Designing a nanobody against an Oscillatoriales O-methyltransferase

The starting design is a nanobody (VHH): EVQLVESGGGLVQAGGSLRLSCVASGIIYRNSQQAWYRQPPGNERDWVATIQDDITVYADSVKGRFTVSRDNAKNTLYLQMNSLEPEDTATYYCWDAANRIWGQGTLVTVSS

Its target is an O-methyltransferase from Oscillatoriales: MDYLKFIEMLPQQYENWGTDSVKPCSDKFQEVLDRVQGTTTANLMQLINLAVSCLEPGEIYCEIGTYQGSSLIGALLDQGDRHAYGVDNFSEWDESSESYETLIENLTQFKVLDRVEFYNEDFERFLLDLRDRQPTPKVGVYFYDCAYDYRSQLIGLLFMKNFLADRALVIVNNGHWKTVQQAQKDFIAAHPECQAIAELSTVVGEATFGNGIQVLSWTSSSNNRYSAASEQNRDRQPVG

The nanobody sits across a target helix and the neighbouring strands and loops. Numbering runs sequentially along each chain, not by an antibody scheme. All structures, and every gain or loss in binding, are computed rather than measured.

Binder W47, Q52, I55 and V57 cover the helix around target Y100, E101, I104 and T108, while binder E44 and K63 form salt bridges with target K111 and E105. In CDR3, binder W95, A97 and R100 meet target D114, E117 and H83, respectively. Binder Y29 reaches the target loop at R133 and Q134.

1. Binder A97 rests against target E117. What does A to S at position 97 do? Prediction: Computed binding goes up, and this design becomes the running best. Serine keeps the contact, and binder Q33 gains a hydrogen bond to the backbone of target V116, so the benefit may be indirect.

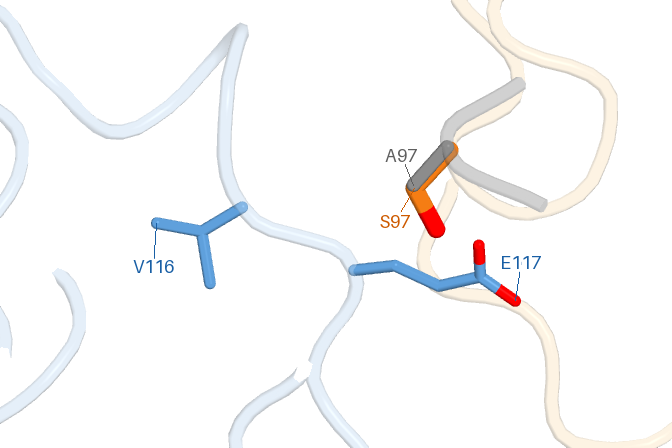
A to S at position 97 is shown near target V116 and E117, with the old side chain gray, the new one orange and target residues blue. Throughout, dashed lines are the polar contacts of just the one model drawn; the discussion ignores those that don't recur across predictions.

2. Binder V57 lies against target Y100, E101 and I104, while binder A98 grazes target E117, Y119 and R133. What follows from V to R at position 57 with A to G at position 98? Prediction: Predicted affinity decreases sharply. No reliable pose emerges. Arginine may crowd the helix, but the effects of the two replacements cannot be separated.

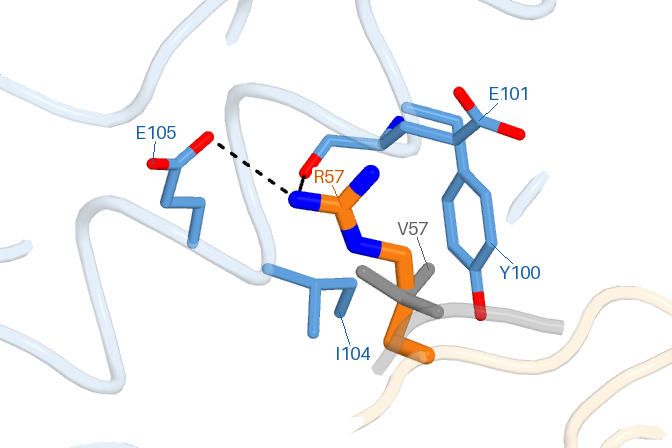
V to R at position 57 is shown with target Y100, E101, I104 and E105.

3. Binder Q33, in CDR1, hydrogen-bonds to the backbone of target V116. How does Q to L at position 33 fare? Prediction: Predicted binding is greatly improved, and the replacement is kept. Binder L33 and W95 now pack against target L113 in place of binder W47, and binder R100 gains a salt bridge to target E117. Leucine probably suits this hydrophobic patch better than a polar amide does.

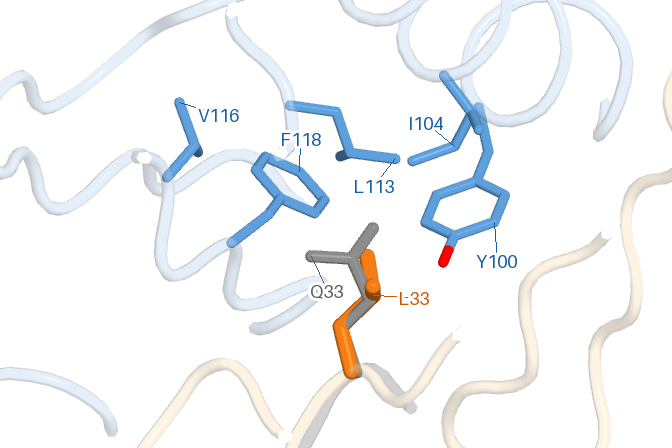
Q to L at position 33 is shown with target Y100, I104, L113, V116 and F118.

4. Binder T56 skims target E101, and binder S97 touches target E117. What about T to D at position 56 with S to I at position 97? Prediction: The pair is computed to be strongly unfavorable. D56 stays peripheral. I97 contacts target H83 and D114 through E117, but binder L33 and W95 lose target L113, and binder T50 loses target I104. Isoleucine may wedge the surfaces apart, though aspartate near a glutamate could also contribute.

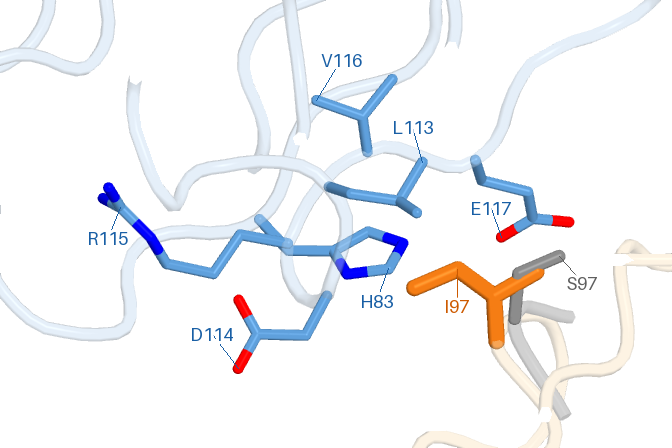
S to I at position 97 is shown with target H83 and L113 through E117.

5. Binder S97 sits against target E117. What happens with S to T at position 97 alone? Prediction: Computed binding goes down. Threonine keeps that contact, but the same packing on target L113 and I104 disappears as in design 4. Even an extra methyl group seems to disturb the neighbours.

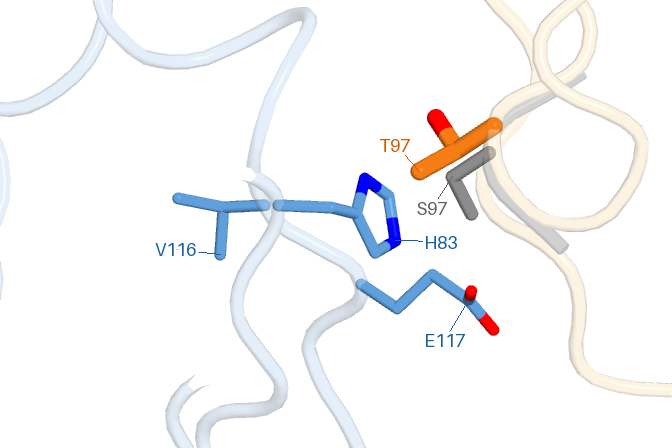
S to T at position 97 is shown with target H83, V116 and E117.

6. Binder V57 covers the target helix, and binder R100 hydrogen-bonds to target H83 and pairs with E117. What comes of V to I at position 57 with R to E at position 100? Prediction: Predicted binding is greatly reduced. I57 retains the helix contacts and E100 still bonds to target H83, but its negative charge now lies near target E117. Binder K63 also loses its salt bridge. Repulsion is a plausible cause, although neither replacement is tested alone.

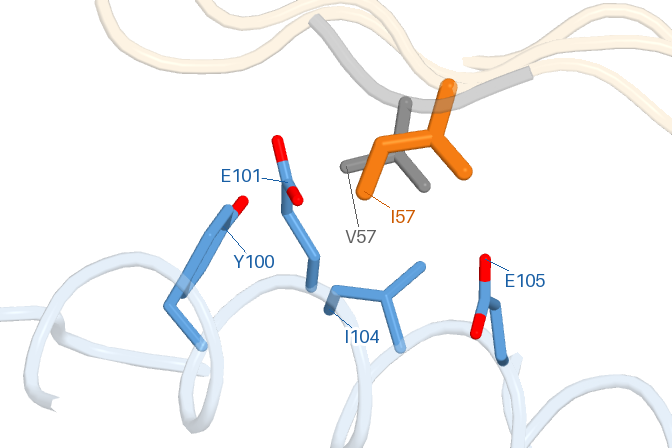
V to I at position 57 is shown with target Y100, E101, I104 and E105.

7. Binder T56 just reaches target E101, while binder V57 contacts target Y100, E101 and I104. How do T to R at position 56 and V to T at position 57 fare? Prediction: Predicted affinity decreases. R56 forms no salt bridge, and T57 loses target Y100. Trading a methyl for a hydroxyl may weaken the packing, though arginine could share the cost.

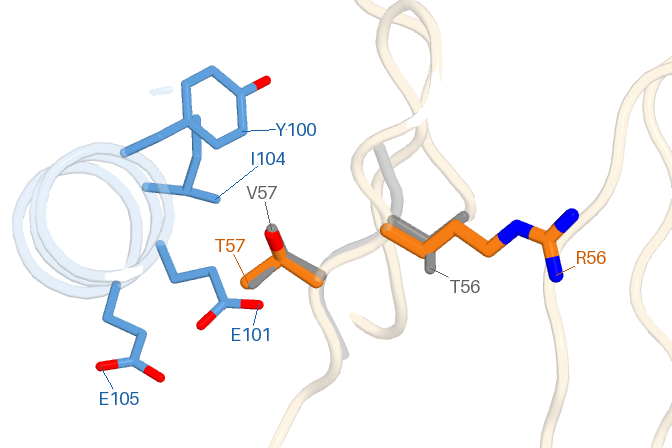
T to R at position 56 and V to T at position 57 are shown with target Y100, E101, I104 and E105.

8. Binder I55 leans on target Y100. What does I to V at position 55 do? Prediction: Predicted binding is essentially unchanged, and the running best keeps isoleucine. Valine still reaches the ring, which seems sufficient. Binder A98 gains contact with target E117 as binder R100 loses its salt bridge there.

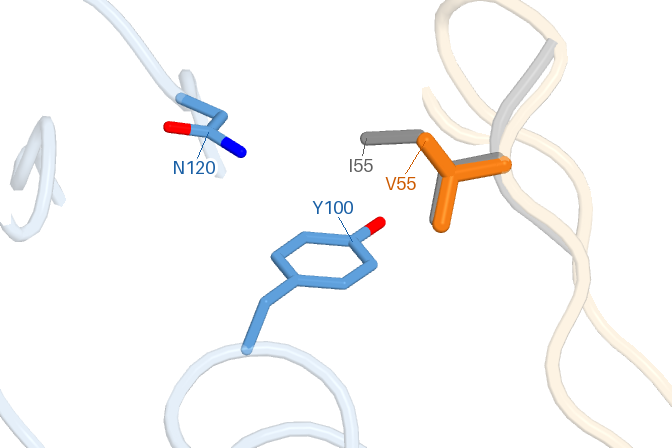
I to V at position 55 is shown with target Y100 and N120.

9. Binder V57 spans target Y100, E101 and I104. What about V to A at position 57? Prediction: Computed binding goes down steeply. Alanine reaches only I104 and is probably too short to cover the helix. Binder W95 also loses target L113, and binder R100 its salt bridge.

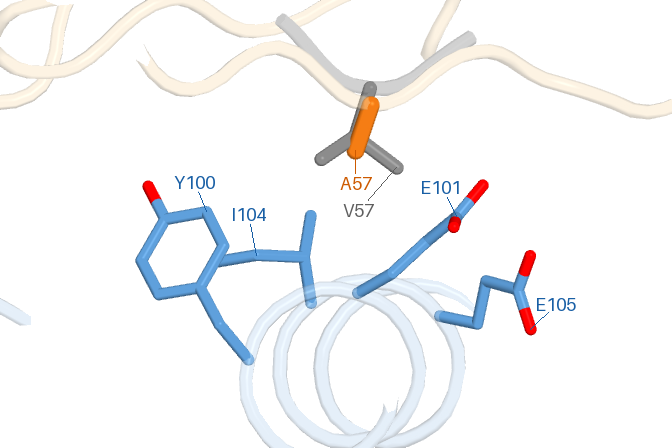
V to A at position 57 is shown with target Y100, E101, I104 and E105.

10. Binder T50, in CDR2, touches target I104. What follows from T to E at position 50? Prediction: The replacement is computed to be highly unfavorable. There is no dependable pose to inspect, but burying a charge against isoleucine is likely to be costly.

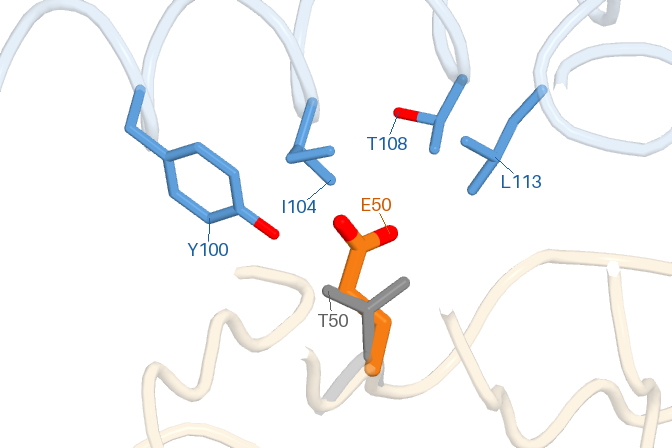
T to E at position 50 is laid onto the earlier design's pose, with target Y100, I104, T108 and L113.

11. Binder S97 adjoins target E117. How does S to L at position 97 fare? Prediction: Predicted affinity decreases greatly. The binder cannot be placed with confidence. Together with the threonine and isoleucine designs, this suggests little room for a side chain larger than serine.

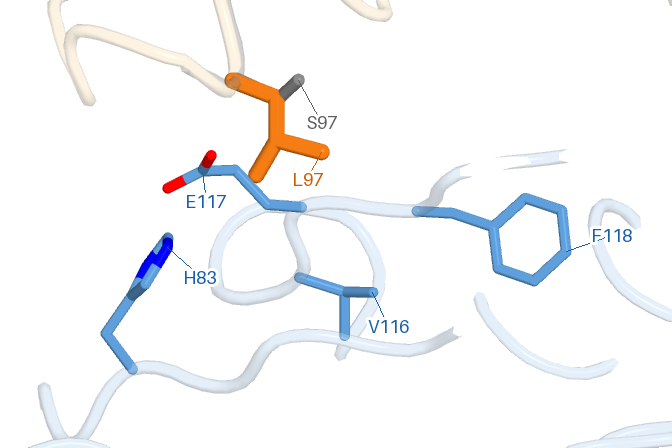
S to L at position 97 is laid onto the earlier design's pose, with target H83, V116, E117 and F118.

12. Binder T50 meets target I104, and binder R100 engages target H83 and E117. What comes of T to W at position 50 with R to H at position 100? Prediction: Predicted binding is much reduced. The pose is uncertain. Tryptophan may be too bulky, histidine too short, or both.

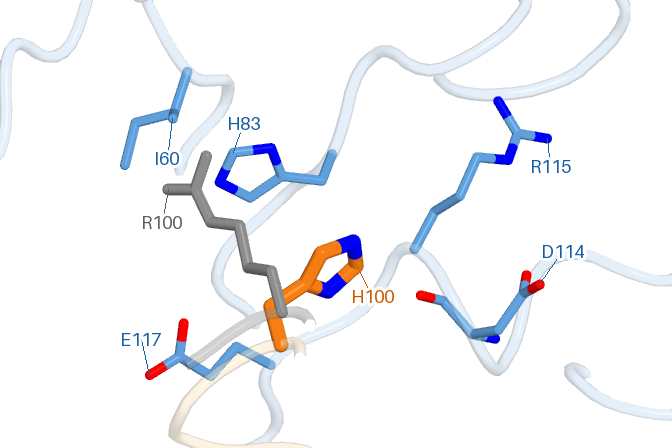
R to H at position 100 is shown with target I60, H83, D114, R115 and E117.

13. Binder V57 rests on target Y100, E101 and I104. What does V to S at position 57 do? Prediction: Computed binding goes far down. Like alanine, serine retains only I104. Binder K63 and R100 lose their salt bridges, and binder W95 loses target L113. A small polar group appears unable to replace valine's nonpolar bulk.

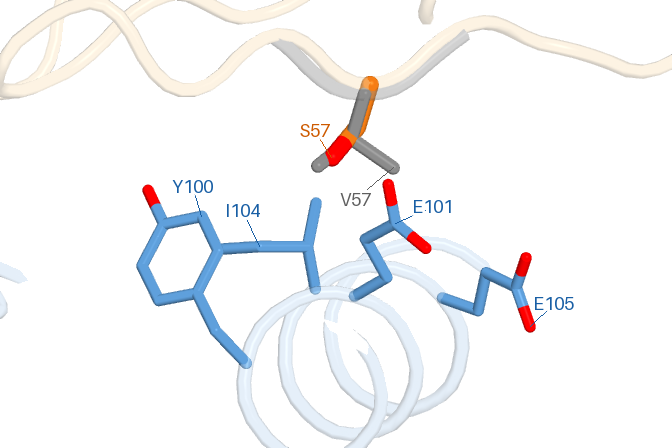
V to S at position 57 is shown with target Y100, E101, I104 and E105.

14. Binder Y29 lies against target R133. What happens with Y to L at position 29? Prediction: Predicted affinity decreases. Leucine makes no lasting target contact, binder N31 loses target Y119 and E121, and binder L33 loses target L113. The aromatic ring may help position CDR1.

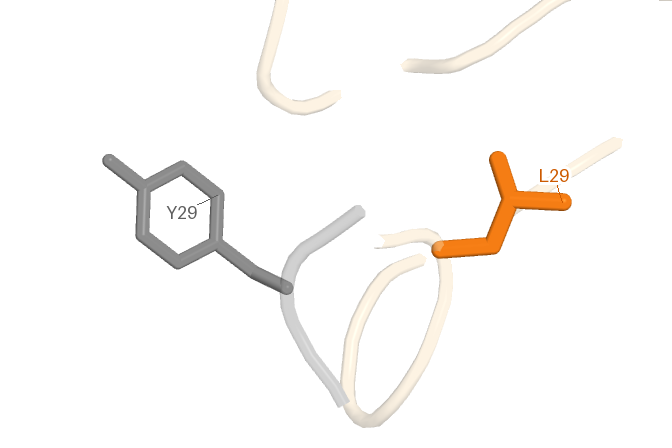
Y to L at position 29 is shown with the old binder laid onto the new pose and no target residue close enough to draw.

15. Binder A98 lightly brushes target E117, Y119 and R133. What about A to S at position 98? Prediction: Computed binding stays about level, so alanine remains. Serine is similarly marginal. Binder W95 loses target L113 and binder R100 its salt bridge, which suggests that neither contact is essential.

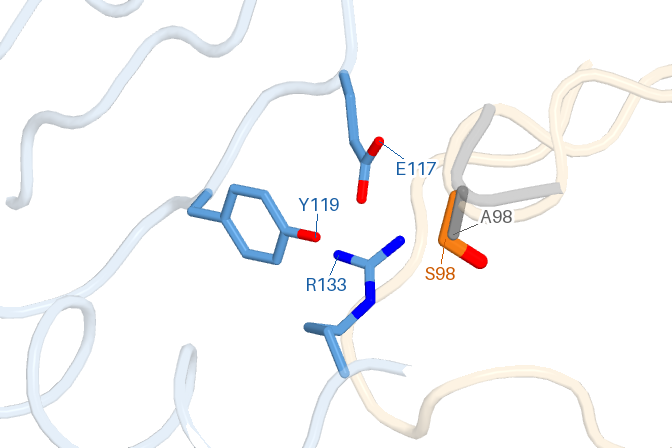
A to S at position 98 is shown with target E117, Y119 and R133.

16. Binder N31 touches target Y119 and hydrogen-bonds to E121, while binder A98 makes only glancing contacts. How do N to R at position 31 and A to Y at position 98 fare? Prediction: Predicted binding is improved, and both enter the running best. R31 forms a salt bridge with target E121 and a hydrogen bond to the N120 backbone. Y98 packs against target R133, hydrogen-bonds to it through its own backbone, and also bonds to the backbone of target Q134. These gains apparently outweigh binder Y29 losing target R133, binder S97 and R100 losing target E117, and R100 nearing the like-charged R133. Neither replacement can be credited alone.

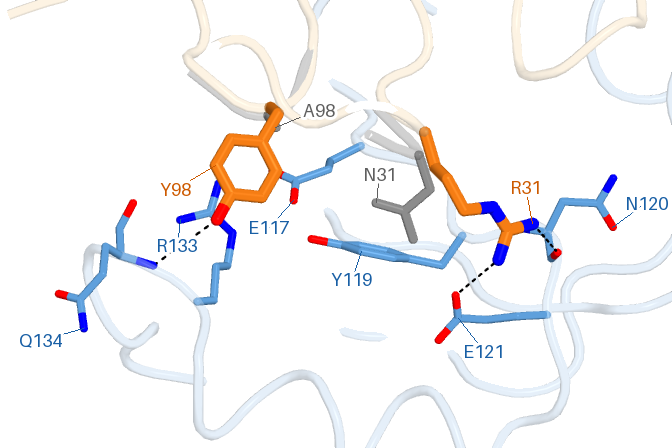
N to R at position 31 and A to Y at position 98 are shown with target E117, Y119, N120, E121, R133 and Q134.

17. Binder I55 contacts target Y100, and binder Y98 holds target R133 and Q134. What follows from I to N at position 55 with Y to R at position 98? Prediction: Predicted affinity is about the same, and neither replacement is kept. N55 still touches target Y100. R98 packs against target R133 despite their like charges, and its new hydrogen bond to target Y119 may offset the lost loop bonds.

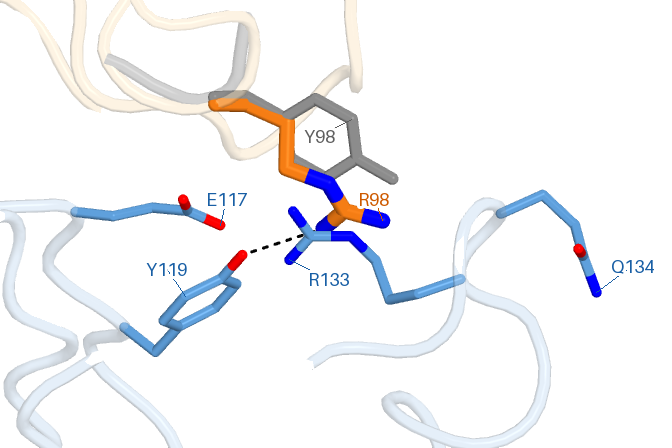
Y to R at position 98 is shown with target E117, Y119, R133 and Q134.

The best overall is design 16, which carries R31, L33, S97 and Y98. Its interface is modelled with confidence, and its predicted binding is greatly improved over the start.

Final sequence: EVQLVESGGGLVQAGGSLRLSCVASGIIYRRSLQAWYRQPPGNERDWVATIQDDITVYADSVKGRFTVSRDNAKNTLYLQMNSLEPEDTATYYCWDSYNRIWGQGTLVTVSS

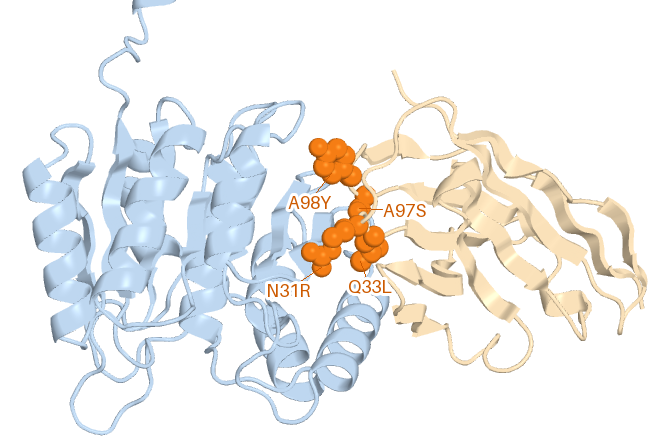
The whole final complex is shown with the target pale blue, the binder pale orange and side chains that differ from the start as orange spheres.

Against this target, the predictions favor close nonpolar packing around target Y100, I104 and L113. On the binder, that means leucine at position 33, which meets target I104 in the final model, and valine at 57, supported by W47, T50, Q52 and W95. They also favor a small serine at binder position 97, and binder R31 and Y98 together to reach target E121 and the R133 loop. Binder R100 is best retained beside target H83, although its alternatives appear only in paired replacements. Binder positions 55 and 98 tolerate some variety. The predictions disfavor shrinking binder position 57, enlarging 97, placing leucine at 29 or glutamate at 50 and, less certainly, adding bulk at 50 or a negative charge near target E117.